# Shaping a nanobody to a helical face of an HTH protein

A glycine sits within a helix of our target, leaving a gap where its neighbours carry bulky side chains. Around it lie greasy residues mixed with charges of both signs. The target is a putative transcription regulator with an HTH domain, from Oscillatoriophycideae, and this sequence may be just one domain of it.

Target: MMSGLKTPSNYYLELVTSFPPRPITNEEELIANQNRINFILDKGLLNEDEKDYLRVFGMLVYEYEEKHKPMPKLEGVDLLKAVMEE

Starting nanobody: QVQLQESGGGLVQAGGSLRLSCAASEHTGIIKAVGWFRQAPGKEREFVAAINWRSGSTYYADSVKGRFTISRDNAKRTQYLQMSSLKPEDTAVYYCAAILFVYNIRREELYLYWGQGTQVTVSS

Co-folded model of the target and the binder:
Amino acid sequence: MMSGLKTPSNYYLELVTSFPPRPITNEEELIANQNRINFILDKGLLNEDEKDYLRVFGMLVYEYEEKHKPMPKLEGVDLLKAVMEE
Amino acid sequence: QVQLQESGGGLVQAGGSLRLSCAASEHTGIIKAVGWFRQAPGKEREFVAAINWRSGSTYYADSVKGRFTISRDNAKRTQYLQMSSLKPEDTAVYYCAAILFVYNIRREELYLYWGQGTQVTVSS
């Protein structure tokens, strides 16, 4: 056991097990990560485990985009949803 | 962690102007958009404006369109809300917030980082 770390909640472990966060190395992986992010965001009201999980993906997407600077078009579905009134 | 700090609030006469600032302390590269929300006494917090960090696209609540302008200065890691033609109805605590993924940018529950708020008071 790593010293000084809190034990993750069972729900957080389920999030990780269902889709483990890993470094993004290509466009196909970026799209898969974006789909997982959108899946979590579609729940609407998020708990702290979901927010922490998404914060990890924020770092991974940033790292990839800095190296490759992909066009915002990969977020076109998200942009369409953002402009659609709910 | 991303930490956000608002500044520029204060007291102003109706018809006047103020510029709010939102500075990020670190890790600003993970931010996809910055939004402003406001909460008047006895009311629910409401969306005001947002700007997409990479594209520069802007979004406004209908109640502030034409009067407020959101902008960014990437070199200073700062976003600005220029408020003009202020009305007493604009009196509120204004919060900046950051979203990591552009998705329903108007919905406050999807913003993961929040500032402490700055008071804006518009007198008649």
């Amino acid at each position: 056991m790593m010293s000084g770390l809190k034990t993750p909640s069972n729900y957080y472990l389920e999030l990780v097990t269902s889709f483990p966060p890993r470094p993004i190395t290509n466009e196909e992986e970026l799209i898969a990560n974006q789909n997982r992010i959108n899946f979590i965001l579609d729940k609407g009201l998020l708990n702290e485990d979901e927010k922490d999980y998404l914060r990890v993906f924020g770092m991974l997407v940033y790292e990839y985009e800095e190296k490759h600077k992909p066009m915002p078009k990969l977020e076109g579905v998200d942009l369409l949803k953002a402009v659609m009134e709910e | 962690q991303v930490q956000l700090q608002e500044s520029g609030g204060g007291l102003v006469q109706a018809g006047g102007s103020l510029r709010l600032s939102c500075a990020a302390s670190e890790h600003t590269g993970i931010i996809k958009a910055v939004g402003w929300f406001r909460q008047a006494p006895g009311k629910e917090r409401e969306f005001v404006a947002a700007i997409n960090w990479r594209s520069g696209s802007t979004y406004y609540a209908d109640s502030v369109k034409g009067r407020f302008t959101i902008s960014r200065d990437n070199a200073k890691r700062t976003q600005y809300l220029q408020m003009s033609s202020l009305k007493p109805e604009d009196t509120a605590v204004y919060y900046c917030a950051a979203i990591l993924f552009v998705y329903n940018i108007r919905r406050e529950e999807l913003y993961l980082y929040w500032g402490q708020g700055t008071q804006v008071t518009v007198s008649s």

Every structure and outcome here is computed, and nothing has been measured. Substitutions are always in the binder, and numbering runs sequentially along each chain, without an antibody scheme. The starting design, which has no reliable predicted pose, is the first running best.

## 1. G29D and Y113W

If a variant with G29D in CDR1 and Y113W in CDR3 were built, would it bind better than the running best?

Result: Probably not; it is predicted to fall short.

One substitution puts an acid in place of a flexible glycine, and the other enlarges an aromatic ring. Neither design settles convincingly on the target, so contacts cannot explain the loss. The starting design stays.

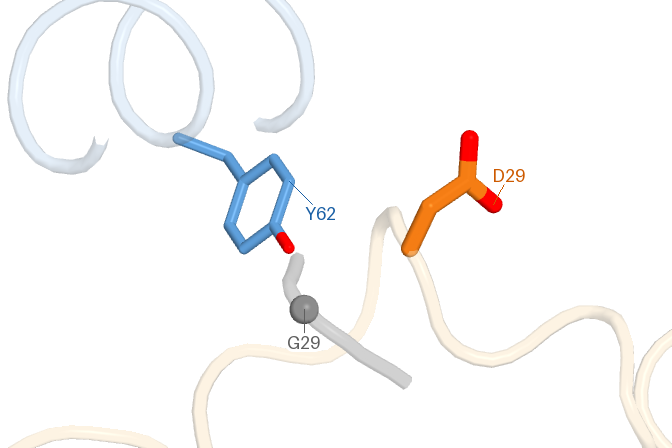
G29D near target Y62, with the old side chain in gray, the new one in orange and target residues in blue. Here and below, any dashes link polar atoms that lie close in one sampled model; only those that persist from model to model count as bonds in the text.

## 2. S55D and V102L

How would binding shift if the binder took on S55D in CDR2 and V102L in CDR3?

Result: It is predicted to strengthen.

A credible pose now appears, yet neither new residue holds a steady contact with the target. They may act through loop shape, though we cannot separate their effects. Both are carried forward.

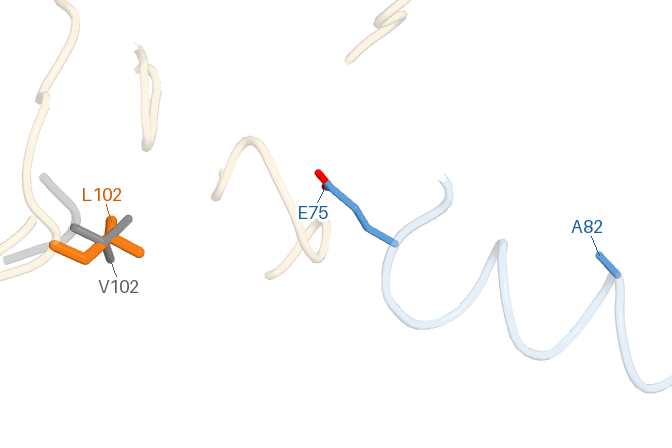
V102L, shown with target E75 and A82.

## 3. N52Y and F101Y

What outcome should we expect from N52Y in CDR2 with F101Y in CDR3?

Result: Predicted binding is greatly impaired relative to the running best.

Binder N52 has no lasting contact, but F101 nestles against target I37, L41, L54, F57 and G58, the helix glycine. The variant loses its reliable pose. A hydroxyl may be costly to bury in so greasy a hollow, although the bulkier Y52 could also be responsible. We keep neither.

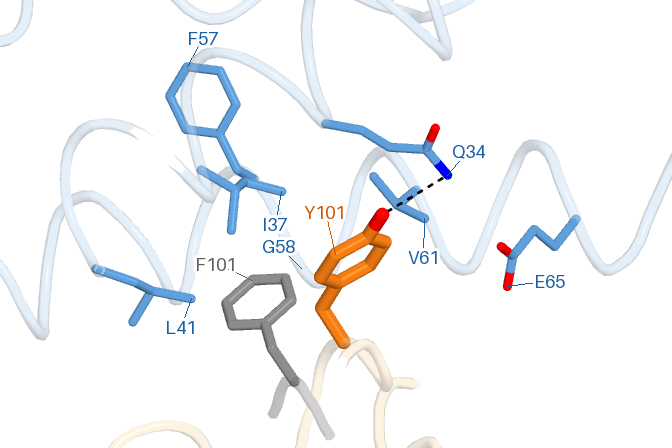
F101Y among target residues including I37, L41, F57 and G58.

## 4. I30P and Y103R

Would a variant carrying I30P in CDR1 and Y103R in CDR3 outdo the running best?

Result: Most likely, yes; it is predicted to bind better.

Binder I30 rests on target M59 and Y62, and proline keeps these while adding G58. Binder Y103 lies against target N38 and L41 and hydrogen-bonds to D42. Arginine still leans on L41, but hydrogen-bonds to N38 and forms a salt bridge with D42. A greasy stem with a charged tip seems well suited to this mixed surface. Either substitution could supply the gain, and both go forward.

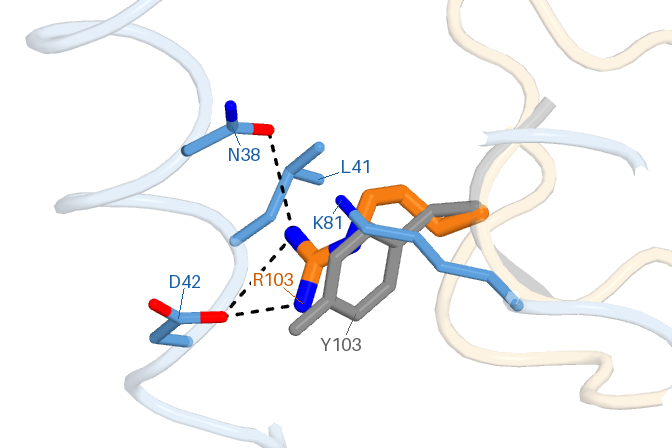
Y103R beside target N38, L41 and D42, with the old binder laid onto the new pose.

## 5. R54M and F101R

What would R54M in CDR2 and F101R in CDR3 do to binding?

Result: It is predicted to weaken sharply.

Binder R54 only brushes target E65, while F101 fills the hydrophobic hollow. With both replaced, no dependable pose remains. Charge in that hollow is a plausible cause, consistent with the tyrosine variant, but losing a positive charge near E65 may also matter. Both are dropped.

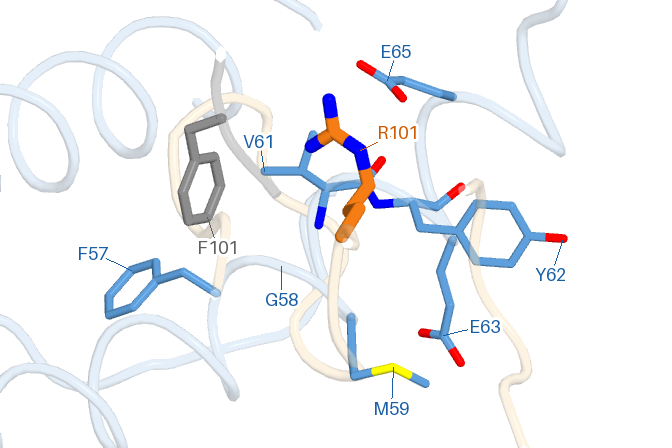
F101R with target residues including F57, G58 and V61, the variant laid onto the earlier design's pose.

## 6. L110Q

Where should L110Q, alone in CDR3, stand relative to the running best?

Result: Predicted binding is comparable.

The leucine packs against target L41, whereas the polar glutamine only grazes it. That contact seems dispensable, perhaps because binder F101 and R103 also cover L41. The running best is unchanged.

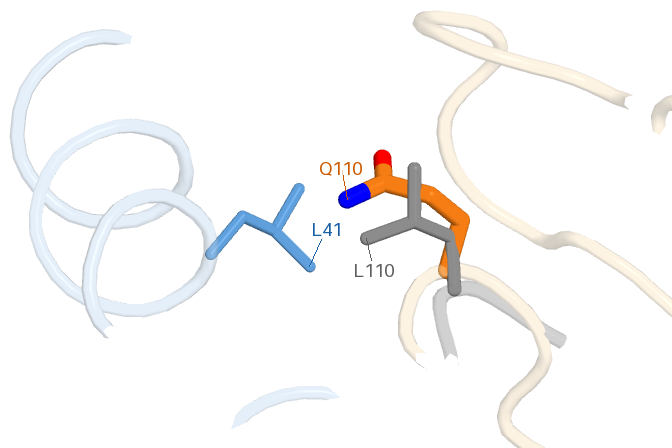
L110Q next to target L41.

## 7. G29Y and L112M

Suppose we made G29Y in CDR1 and L112M in CDR3: would that beat the running best?

Result: Probably not; the prediction is weaker binding.

Binder G29 hardly reaches target Y62, while tyrosine lies against both M59 and Y62. Binder M112 preserves the leucine's packing on target L54 and its backbone hydrogen bond to R55. The pose shifts, and binder R54 meets target M71. Added contact need not mean a better fit, and these contacts do not explain the loss. Neither substitution is kept.

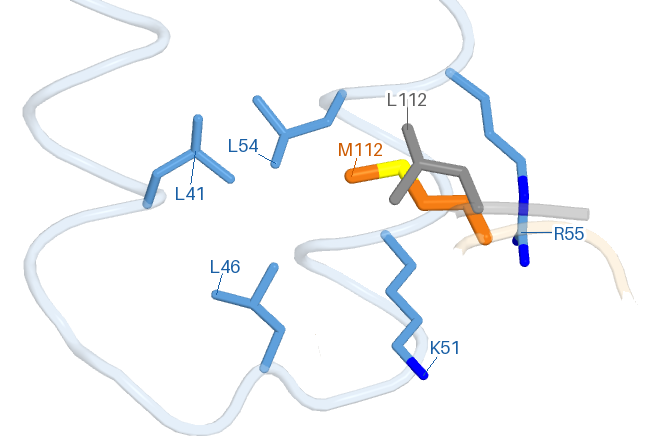
L112M with target residues including K51, L54 and R55.

## 8. Y113W

How would binding respond to Y113W in CDR3 on its own?

Result: It is expected to weaken.

The tyrosine packs against target R55, but tryptophan scarcely touches it. The pose moves, and across the interface binder P30 loses target G58. The larger ring probably cannot sit where tyrosine does, which may also have contributed to the first variant's loss. Y113 stays.

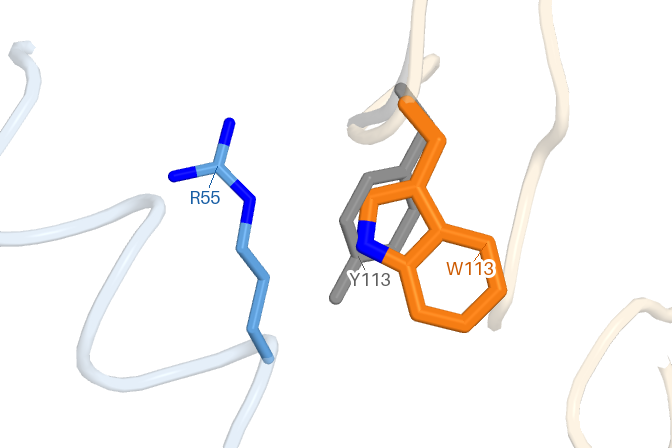
Y113W beside target R55.

## 9. L102E and L112Y

What is the expected outcome of L102E with L112Y, both in CDR3?

Result: Predicted binding falls far below the running best.

Binder position 102 has no steady contact either way. At 112, tyrosine packs on target K51 and R55 and hydrogen-bonds to the K51 backbone, but gives up leucine's contact with L54 and backbone bond to R55.

The pose shifts. Binder R54 reaches target M71, and binder R107 hydrogen-bonds to the backbone of target L41 and G44. Meanwhile, binder F101 loses target F57 and G58, and binder R103 loses its packing on target L41. The new contacts seem poor compensation for a loosened core. We discard both substitutions.

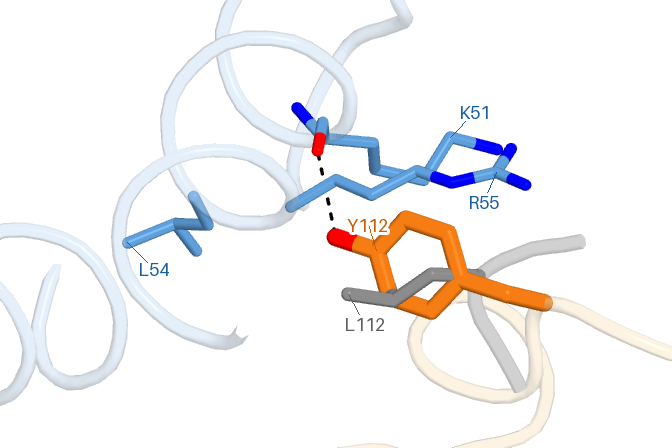
L112Y with target K51, L54 and R55.

## 10. K32I and Y113H

Would K32I in CDR1 with Y113H in CDR3 make a better binder?

Result: Probably not; it is predicted to fall far short.

Isoleucine cannot reproduce the salt bridge from binder K32 to target E65, and histidine offers target R55 a smaller, more polar ring than Y113 does. Either could explain why the pose becomes unreliable. Neither is retained.

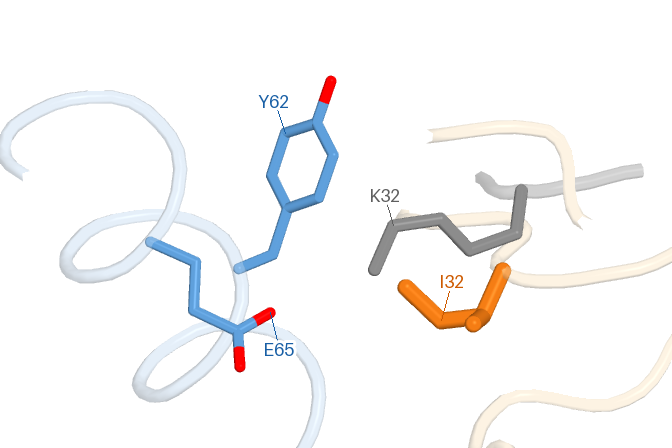
K32I near target Y62 and E65.

## 11. I99M

How would binding change with I99M in CDR3?

Result: It is predicted to strengthen.

Neither side chain steadily touches the target, yet the pose shifts. Unbranched, flexible methionine may let the base of the loop settle differently, though the contacts offer no explanation. M99 joins the running best.

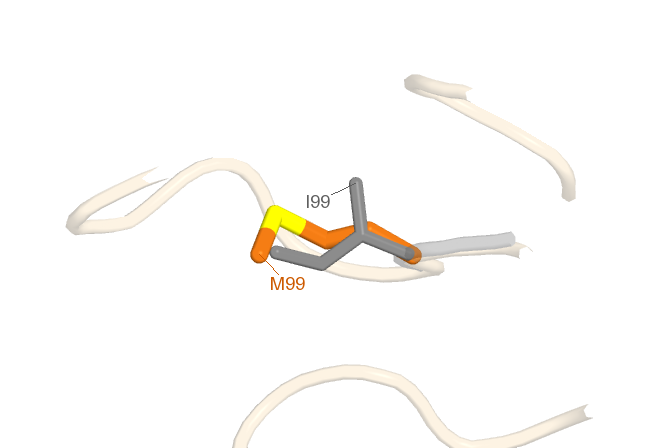
I99M, with no target residue close enough to be drawn.

## 12. P30E and R103F

How should P30E in CDR1 with R103F in CDR3 compare with the running best?

Result: Binding is expected to be greatly impaired.

Glutamate brings charge to where binder P30 meets target G58, M59 and Y62. Phenylalanine can make neither R103's hydrogen bond to target N38 nor its salt bridge to D42. Both look like chemical mismatches, and no trustworthy pose survives. We keep P30 and R103.

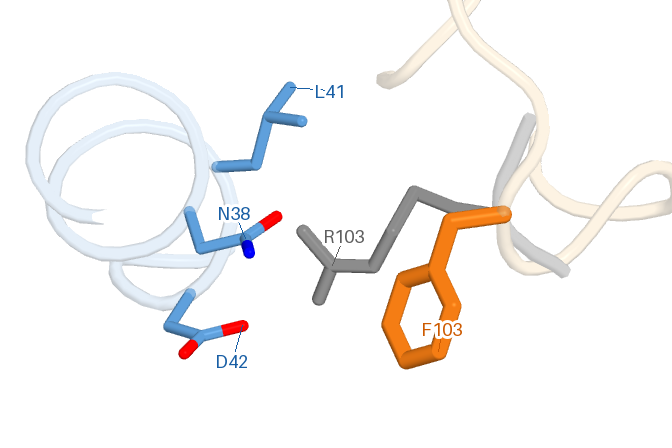
R103F near target N38, L41 and D42, the variant laid onto the earlier design's pose.

## 13. I105L and L110Q

If I105L and L110Q were built together into CDR3, would the variant beat the running best?

Result: Most likely, yes; predicted binding improves.

Binder position 105 makes no steady contact before or after, and Q110 gives up the leucine's hold on target L41 as the pose shifts. L110Q alone was neutral earlier, hinting at I105L or the combination, but the background has since gained M99. The contacts leave the gain unexplained. Both are carried forward.

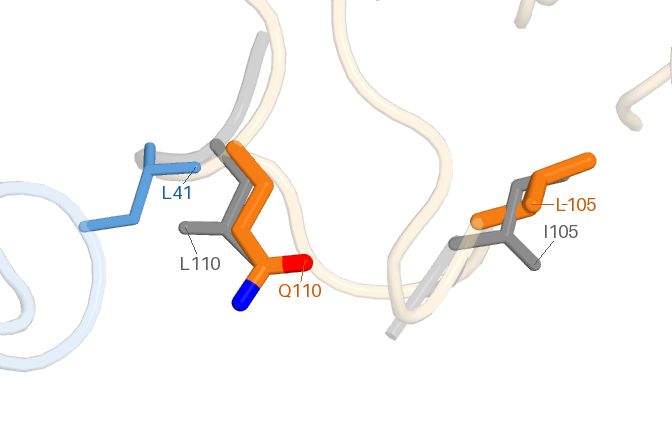
L110Q and I105L, shown with target L41.

## 14. G29P and L100V

What would happen to binding with G29P in CDR1 and L100V in CDR3?

Result: It is predicted to weaken greatly.

Binder G29 only skims target Y62, but proline would restrict its backbone just ahead of P30. Binder L100 packs against target R55, which the shorter valine may not reach. The variant has no convincing pose to distinguish these ideas, and it is set aside.

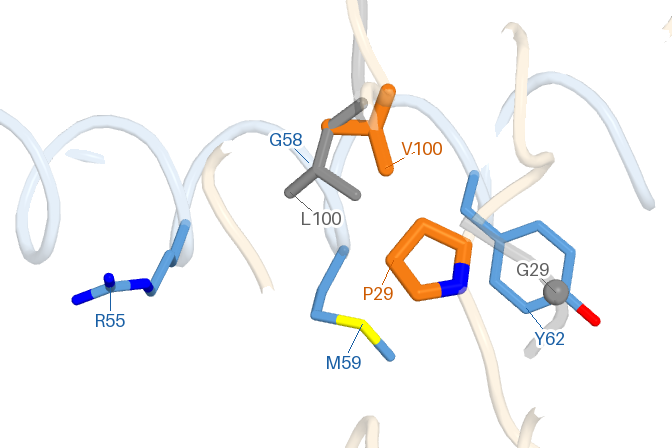
G29P and L100V with target R55, G58, M59 and Y62.

## 15. H27Y and R103Y

What do we expect from H27Y in CDR1 with R103Y in CDR3?

Result: Predicted binding is far poorer than for the running best.

Binder Y27 packs on target Y62, where histidine had no steady contact. Binder Y103 touches target N38 and L41 and hydrogen-bonds to D42, but arginine's salt bridge and its hydrogen bond to N38 are gone. Binder F101 also loses target L41. This supports a preference for positive charge at 103, though H27Y may share the blame. Neither goes forward.

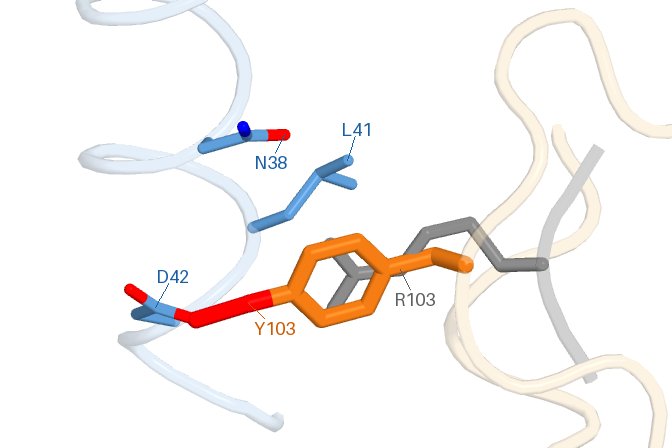
R103Y beside target N38, L41 and D42.

## 16. P30A and K32Q

Would P30A and K32Q, both in CDR1, improve on the running best?

Result: Probably not; predicted binding falls far short.

Alanine keeps target Y62 but loses proline's contacts with G58 and M59. Neutral glutamine loses lysine's salt bridge to target E65 and finds no steady partner. Binder L100 also leaves target R55. CDR1 seems to need proline's packing, lysine's charge or both, so both residues stay.

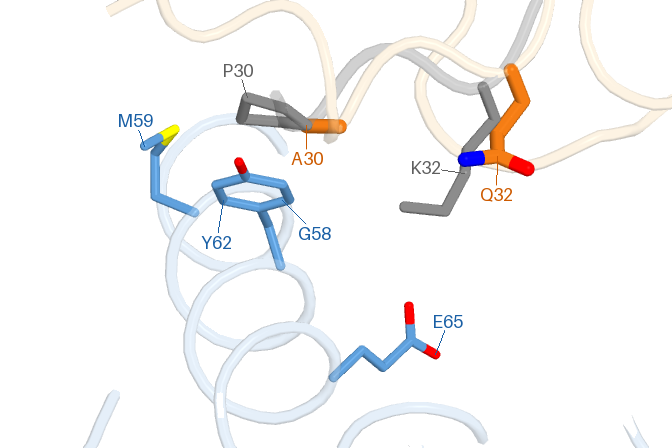
P30A and K32Q with target G58, M59, Y62 and E65.

## 17. P30S and E109Q

How would binding shift with P30S in CDR1 and E109Q in CDR3?

Result: It is expected to weaken.

Binder Q109 keeps glutamate's contact with target G44 and adds L45. Serine at 30, like alanine, holds only target Y62, and binder L100 again loses target R55. The repetition suggests that proline helps seat the binder as a whole, although it was never replaced alone. Both substitutions are dropped.

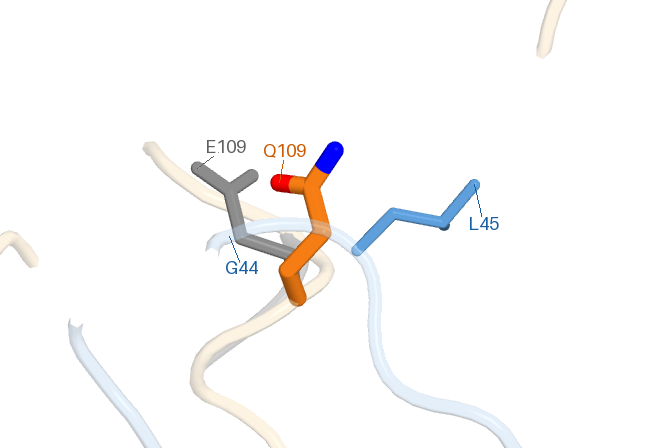
E109Q beside target G44 and L45.

## What the target wants from a binder

The overall best is variant 13, which carries I30P, S55D, I99M, V102L, Y103R, I105L and L110Q. It has a confidently modelled interface and is predicted to bind far better than the start.

Final nanobody: QVQLQESGGGLVQAGGSLRLSCAASEHTGPIKAVGWFRQAPGKEREFVAAINWRDGSTYYADSVKGRFTISRDNAKRTQYLQMSSLKPEDTAVYYCAAMLFLRNLRREEQYLYWGQGTQVTVSS

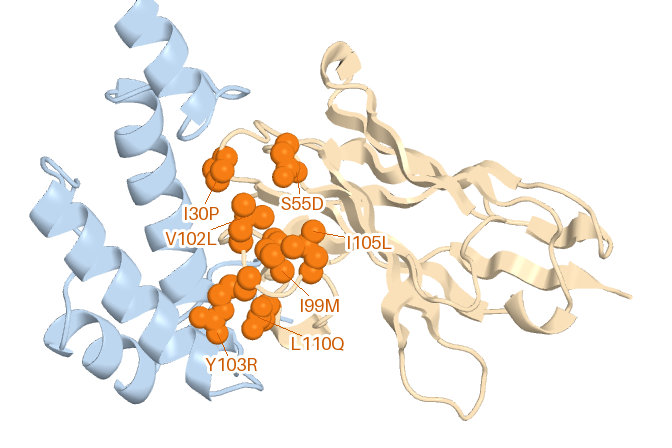
The whole final complex, with the target pale blue, the binder pale orange and side chains that differ from the start as orange spheres.

The predictions favor a hydrophobic centre flanked by positive charges. Binder F101 supplies a nonpolar ring for the hollow of target I37, L41, L54, F57 and G58, and compact P30 covers target G58, M59 and Y62. On one flank, binder R103 pairs with target D42 and N38. On the other, binder K32 and R54 both form salt bridges with target E65.

Around target R55, they favor binder L100, L112 and Y113, with L112 also touching target K51 and L54 and making a backbone hydrogen bond to R55. Binder E109 rests on target G44 at the edge. Residues without steady contacts count too, as M99 shows.

The predictions argue against polar groups at binder position 101, neutral residues at 32 and 103, and replacing G29, P30 or L112, though all this evidence comes from paired substitutions. Tryptophan at 113 is disfavored even alone. Above all, they discourage gaining contacts at the rim at the expense of the central packing and its flanking salt bridges.